# Mutating a minibinder against the toxin HicA

The target is toxin HicA from Chloroflexota: MSAKLPVLKPREVISALGKAGFSIKRQTGSHAVLYKPDIPRPVTVPVHTGDIPLGTLRAIIRQTNLTIDEFISLL

The starting minibinder: SREEIKREIRRIIEEGRGKSFKELYREFKRFLLENGFKTYEDRVLALIDFFDRYLEEYANSEEEREELFELFMELLAEDMDEDEERRLREQ

In silico complex, binder last:
């Protein structure tokens, strides 16, 4: 059984994506847009102070092309 | 052009009072498709810009922004699904 996704805050998600090679391309008051040179698809992460809903986190991970296990290994 | 995209975002949002986010998103996506933005990668930055502007104009609470972000991610997922289908058919 794959490991379950934990409840994460925006900074934790952005930190994990940084380890995968994503960097912030721009940020607004509502979200950050991250980009990795090898993948021509931006990833959006909310920047509010609360926990990210798990459904939203799964959608964010889908944008990365990482598997859930790969993402968890970067936490 | 970038200026043309920004002008269309403003027009859709300002003229769209009373319409849902989903309706306005679809209108803007149609504009992008008609203007040569054929892949998800071509469209996604413009769609993010559209979402930013919509939040600035209409969202009044953190709860609303969270709800709209979830809806936006669902719409982007639909766009990714459509694009994957196109790629498979182009073998």
């Amino acid at each position: 059984m794959s490991a379950k996704l934990p409840v994460l805050k925006p900074r934790e998600v952005i930190s994990a994506l940084g380890k995968a090679g994503f960097s912030i391309k721009r940020q607004t008051g509502s979200h950050a847009v991250l980009y990795k040179p090898d993948i021509p698809r931006p990833v959006t992460v909310p920047v509010h102070t609360g926990d990210i809903p798990l459904g939203t986190l799964r959608a964010i991970i889908r944008q990365t092309n990482l598997t859930i296990d790969e993402f968890i290994s970067l936490l | 052009s970038r200026e043309e995209i920004k002008r269309e975002i403003r027009r859709i949002i300002e003229e769209g009072r009373g319409k849902s986010f989903k309706e306005l998103y679809r209108e803007f996506k149609r504009f992008l498709l008609e203007n040569g933005f054929k892949t998800y990668e071509d469209r996604v930055l413009a769609l993010i810009d559209f979402f930013d502007r919509y939040l600035e104009e209409y969202a009044n609470s953190e709860e609303e922004r969270e709800e709209l972000f979830e809806l936006f991610m669902e719409l982007l997922a639909e766009d990714m699904d459509e694009d994957e289908e196109r790629r498979l058919r182009e073998q």

All structures and binding effects here come from computation, not from measurement.

## Helices 3 and 4 of the binder

Q: How does the Met73Gln, Glu84Asp variant classify against the starting design: affinity-enhancing, affinity-reducing or neutral?

A: Affinity-enhancing, by prediction, so it becomes the best design so far. On helix 4, Met73 rests against the target's Ala59, Ile60 and Gln63, whereas Gln73 hydrogen-bonds to target His31 and touches Thr56. Binder residue 84 switches its salt bridge from target Arg62 to Arg41. The whole binder also shifts, so neither mutation can take sole credit.

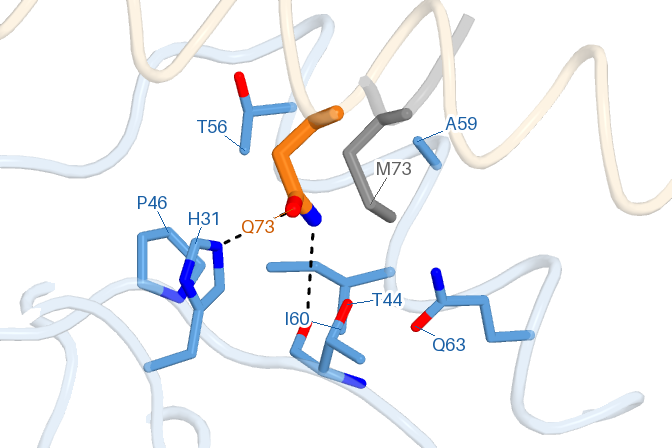
Met73Gln near target His31, Thr56, Ala59, Ile60 and Gln63, with the old side chain gray, the new one orange and target residues blue. These views use one predicted model apiece and draw its polar contacts as dashes; the description keeps to bonds found in a majority of the models.

Q: Is there any binding benefit from Ile48Trp with Asp81Asn?

A: None. The pair is a large predicted liability and is dropped. Binder Ile48 nestles against target Thr28, His31 and Thr44, and binder Asp81 pairs with target Arg62. The variant cannot be placed reliably on HicA. Tryptophan may be too bulky, the lost charge may matter, or both.

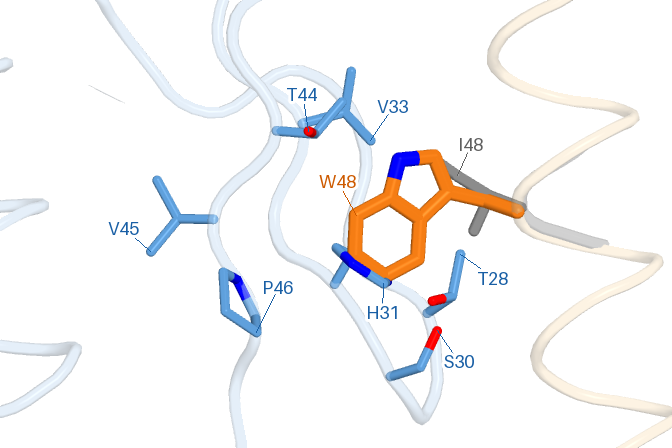
Ile48Trp, laid onto the earlier design's pose, near target Thr28, His31 and Thr44.

Q: Would Ile48Val with Leu76Met be worth keeping for binding?

A: Not especially. Predicted binding barely changes, and neither is kept. The smaller Val48 holds on to target Thr28 and His31 but gives up Thr44, while Met76 settles against that threonine, which Leu76 only grazes. The changes may offset each other.

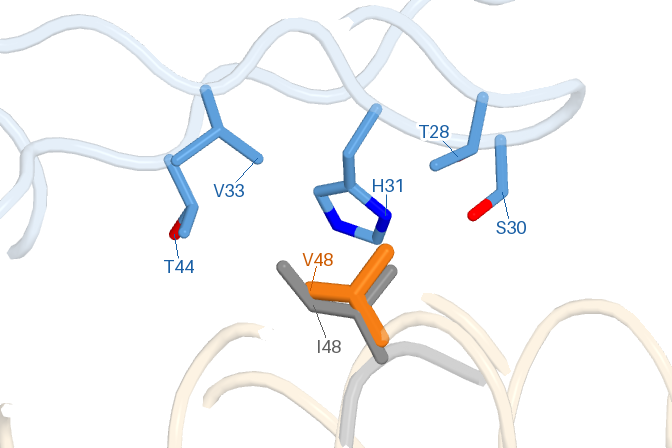
Ile48Val beside target Thr28, His31 and Thr44.

## Around the target's Arg26 and Arg41

Q: Is the Ile5Val, Leu45Glu variant better, worse or the same as the best design so far?

A: Better in predicted binding, and both mutations carry forward. On helix 3, Leu45 simply leans on target Val33. Glu45 keeps that contact, forms a salt bridge with target Arg26 and hydrogen-bonds to Tyr35. Its carbon stem and charged tip suit this partly greasy, partly polar strand surface. Binder residue 5, on helix 1, makes no lasting target contact, so Glu45 is the likelier cause.

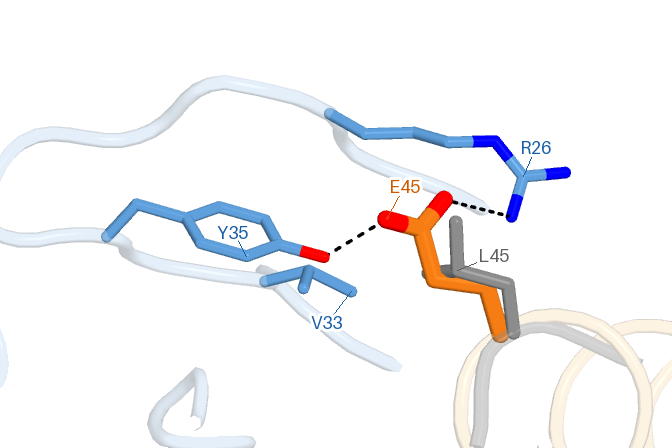
Leu45Glu beside target Arg26, Val33 and Tyr35.

Q: In the model, do Tyr40Arg and Glu62Lys tighten or loosen the complex?

A: They loosen the modelled complex greatly and are discarded. Tyr40, on helix 3, lies against target Arg41. Arg40 touches target Pro42 but brings its positive charge close to Arg41, suggesting repulsion. Binder Glu45 also slips off target Val33. Residue 62, on helix 4, has no steady partner either way, though its charge reversal could contribute.

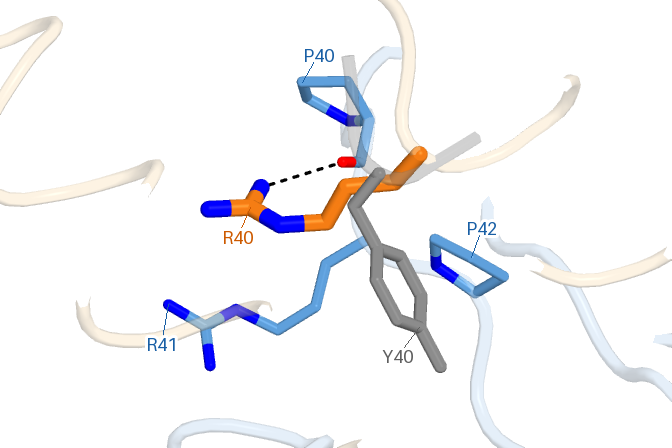
Tyr40Arg near target Pro40, Arg41 and Pro42, with the old binder laid onto the new pose.

Q: Is Glu45Gln with Glu62Arg affinity-enhancing, affinity-reducing or neutral?

A: Strongly affinity-reducing in the prediction, so both glutamates stay. Gln45 still touches target Arg26, but its neutral amide cannot form the salt bridge, and the contacts with target Val33 and Tyr35 disappear. Binder residue 62 again finds no steady partner.

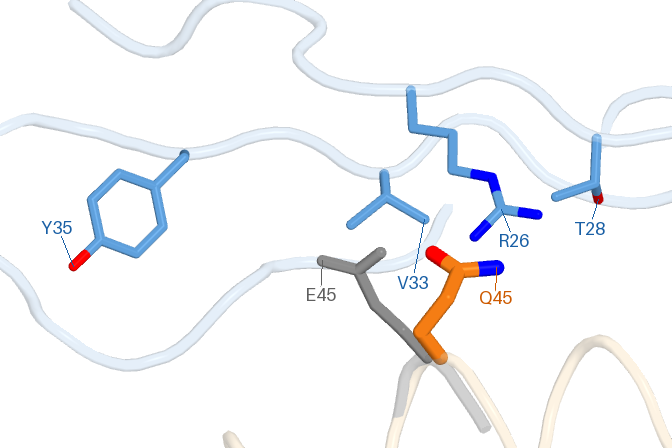
Glu45Gln among target Arg26, Thr28, Val33 and Tyr35.

Q: Does Glu45Gln bring any binding benefit alongside Asp84Glu?

A: No, this is a major predicted liability and is set aside. Gln45 manages only a hydrogen bond to target Arg26, and lengthening binder residue 84 loses its salt bridge to target Arg41. Glu45Gln is common to this trial and the previous one, which casts suspicion on it without isolating it.

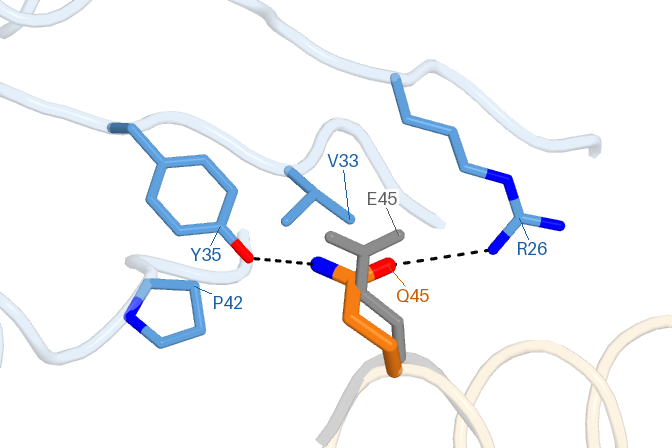
Glu45Gln with target Arg26, Val33, Tyr35 and Pro42.

Q: If Glu45Asp and Phe51Glu were adopted, would they be worth keeping?

A: No, predicted binding declines sharply. Asp45 retains the salt bridge to target Arg26 but loses Val33 and Tyr35, presumably for lack of reach. Further along helix 3, Phe51 covers target Ser30 and His31, while Glu51 hardly brushes the histidine. Either loss could matter.

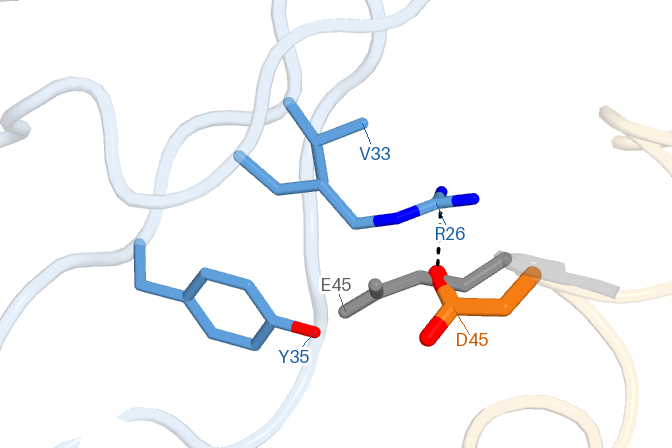
Glu45Asp facing target Arg26, Val33 and Tyr35.

## The target's His31 and the adjoining loop

Q: Do Phe69Ile and Gln73His leave binding better, worse or the same?

A: Better, as computed, making this the best design so far. On helix 4, Phe69 spreads across target Ser30, His31, Pro46 and His48, while Ile69 touches only Pro46. Gln73, which by now has lost its hydrogen bond to target His31, rests on target Thr56 and Ala59. His73 restores that bond and keeps the threonine contact. Its rigid polar ring may hold the bond better, though the trial cannot separate the two mutations.

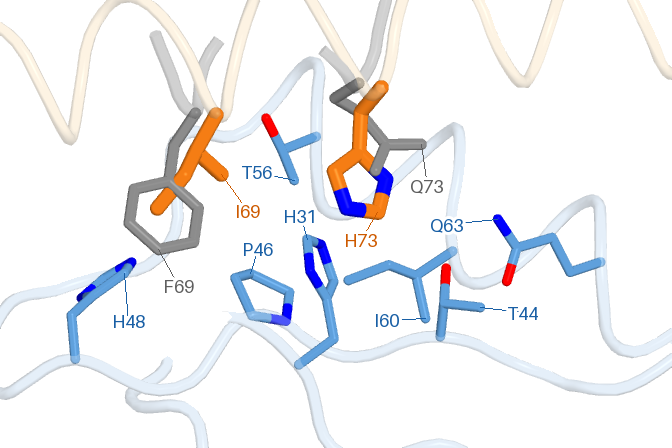
Gln73His and Phe69Ile near target His31, Pro46, His48 and Thr56.

Q: Is the modelled complex tighter or looser with Asp52Ile and Asp81Ser?

A: Far looser, by prediction, and the pair is rejected. Asp52, on helix 3, hydrogen-bonds to target Thr28 and Ser30 and to the backbone of Gly29 and Ser30. An isoleucine side chain cannot do this, nor can serine replace Asp81's salt bridge to target Arg62. No dependable bound arrangement emerges, so these explanations are inferred from chemistry.

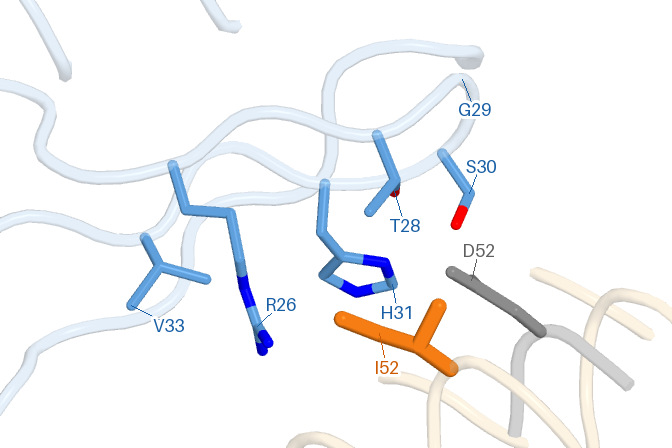
Asp52Ile beside target Thr28, Gly29 and Ser30.

Q: Does Arg65His with His73Tyr count as affinity-enhancing, affinity-reducing or neutral?

A: Neutral in the prediction, so neither is adopted. Tyr73 keeps the hydrogen bond to target His31, adds bonding to Thr44 and extends its packing to Pro46, Ala59 and Ile60. Also on helix 4, His65 trades Arg65's hydrogen bonds to the target backbone at Gly29 and Val47 for bonding and packing with target His48. That trade may cancel a gain, but the contacts alone do not explain the tie.

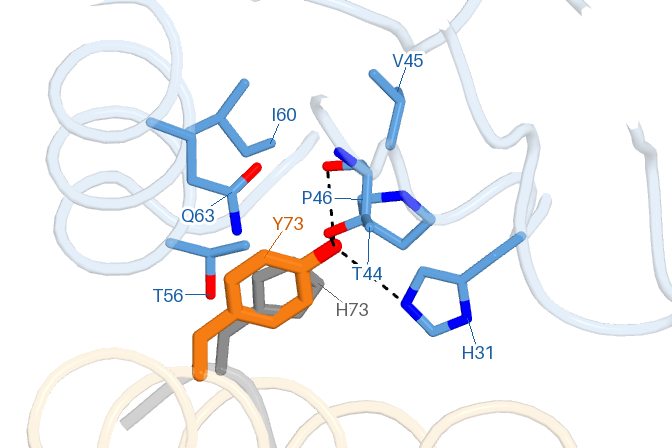
His73Tyr among target His31, Thr44, Pro46, Thr56 and Ile60.

Q: Any binding benefit from Val44Ile plus Asp52Leu?

A: None. They are a severe predicted liability and are left behind, with no trustworthy docked structure. Val44, on helix 3, sits against target Pro42, where extra bulk might crowd. The stronger suspect is Leu52, since once more a greasy side chain replaces the aspartate that bonds to the target's Thr28 to Ser30 loop.

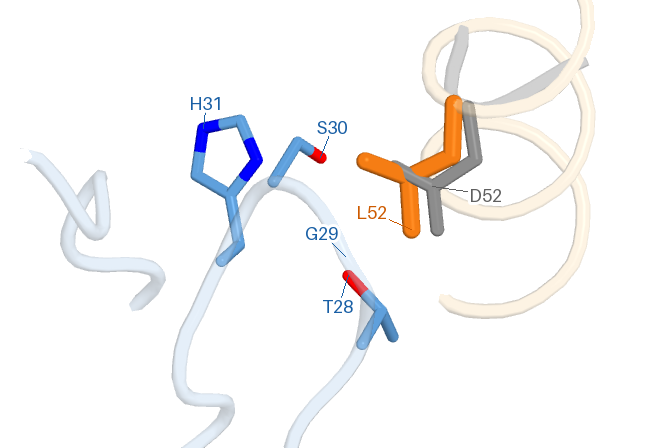
Asp52Leu, laid onto the earlier design's pose, near target Thr28, Gly29, Ser30 and His31.

## Along the target's helix

Q: Would Glu70Gly and Met80Phe earn a place in the design?

A: Not really. Computed binding hardly moves, so the design stays as it is. On helix 4, Gly70 gives up Glu70's contact with target Pro53 and merely skims target Thr56. Phe80 lies against target Arg41, Arg62 and Gln63, just as Met80 does, and binder Asp84 gains a salt bridge to target Arg62. Both positions may be tolerant, or their effects may balance.

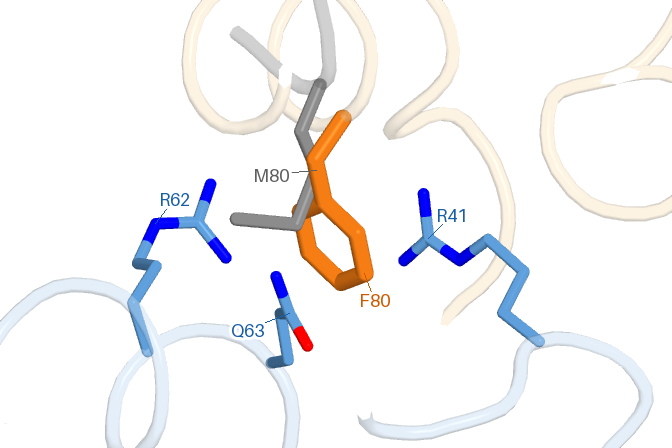
Met80Phe beside target Arg41, Arg62 and Gln63.

## Binder helix 3 on the target's strands

Q: Is Glu45Asp with Glu70Arg better, worse or the same as the best design so far?

A: Worse in predicted binding, and it is not kept. Asp45 again pairs with target Arg26 while missing Val33 and Tyr35, suggesting that charge alone is not enough. Arg70 only grazes target Pro53 and Thr56, and binder Ile48 and Asp52 lose their respective contacts with target His31 and Gly29.

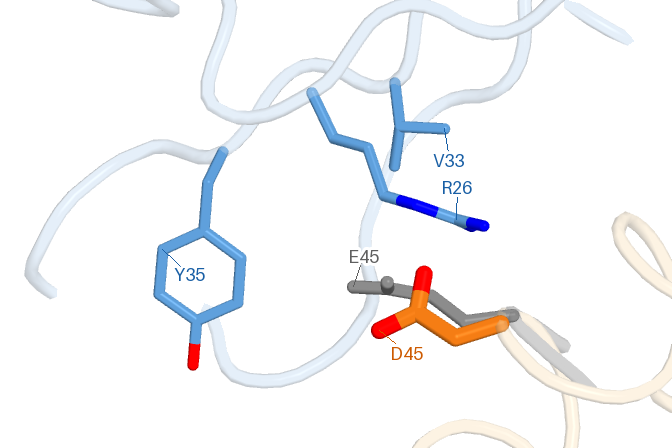
Glu45Asp near target Arg26, Val33 and Tyr35.

Q: Do Glu41Gln and Glu45Ser tighten or loosen the modelled complex?

A: They loosen it in the model and are dropped. Gln41 touches target Pro40 just as Glu41 does. The small, neutral Ser45 hydrogen-bonds to target Arg26 but forfeits the salt bridge and the contacts with Val33 and Tyr35. That seems the likelier cause, although both mutations remove negative charge.

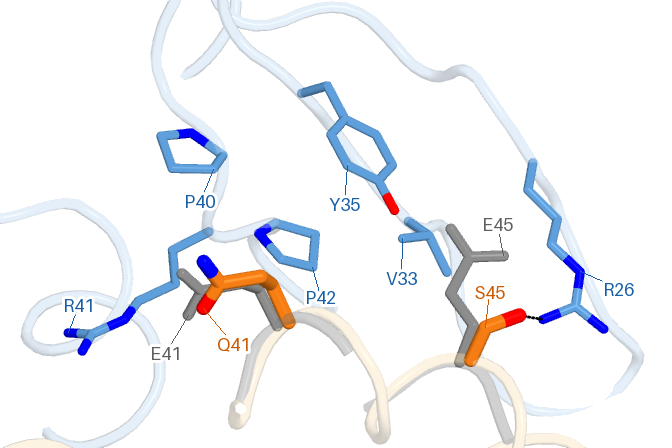
Glu45Ser and Glu41Gln with target Arg26, Val33, Tyr35, Pro40 and Arg41.

Q: How should Glu45Ser with Ile48Phe be classified: affinity-enhancing, affinity-reducing or neutral?

A: Strongly affinity-reducing, as computed, so neither carries forward. Ser45 again offers only hydrogen bonding to target Arg26. Phe48 keeps Ile48's contacts with target His31 and Thr44 but loses Thr28. A new salt bridge from binder Glu41 to target Arg41 does not rescue the variant. The drop is steeper than in the previous trial, hinting that a ring fits poorly at binder position 48.

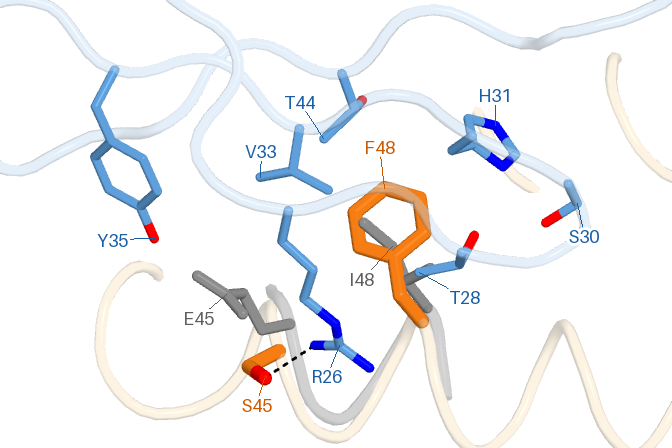
Ile48Phe and Glu45Ser among target Arg26, Thr28, His31, Val33, Tyr35 and Thr44.

## The whole interface

The best design overall carries Ile5Val, Leu45Glu, Phe69Ile, Met73His and Glu84Asp. It is predicted to bind far better than the starting design, and its interface is modelled with confidence.

Its sequence: SREEVKREIRRIIEEGRGKSFKELYREFKRFLLENGFKTYEDRVEALIDFFDRYLEEYANSEEEREELIELFHELLAEDMDEDDERRLREQ

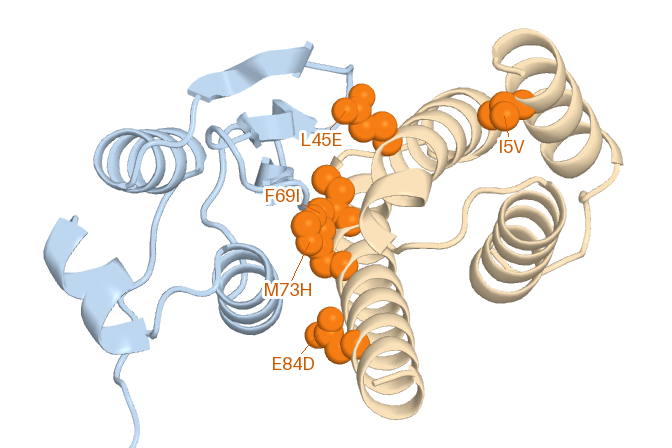
The final complex, with HicA pale blue, the binder pale orange and side chains that differ from the start as orange spheres.

Because mutations come in pairs, the lessons about single positions are inferences. On binder helix 3, the predictions favor glutamate at 45, which has the charge for target Arg26 and the reach for Val33 and Tyr35. They also favor aspartate at 52 to bond with the target's Thr28 to Ser30 loop, a modest branched side chain at 48, and the aromatic Tyr40 and Phe51.

On binder helix 4, they favor a side chain at 73 that can hydrogen-bond to target His31, alongside isoleucine at 69, with aspartates at 81 and 84 facing target Arg62 and Arg41. Binder position 80 appears to accept methionine or phenylalanine.

The predictions argue against shortening or neutralizing the binder's Glu45, putting an aromatic ring at 48, making 52 hydrophobic, removing the charge at 81, or adding positive charge at 40 beside target Arg41.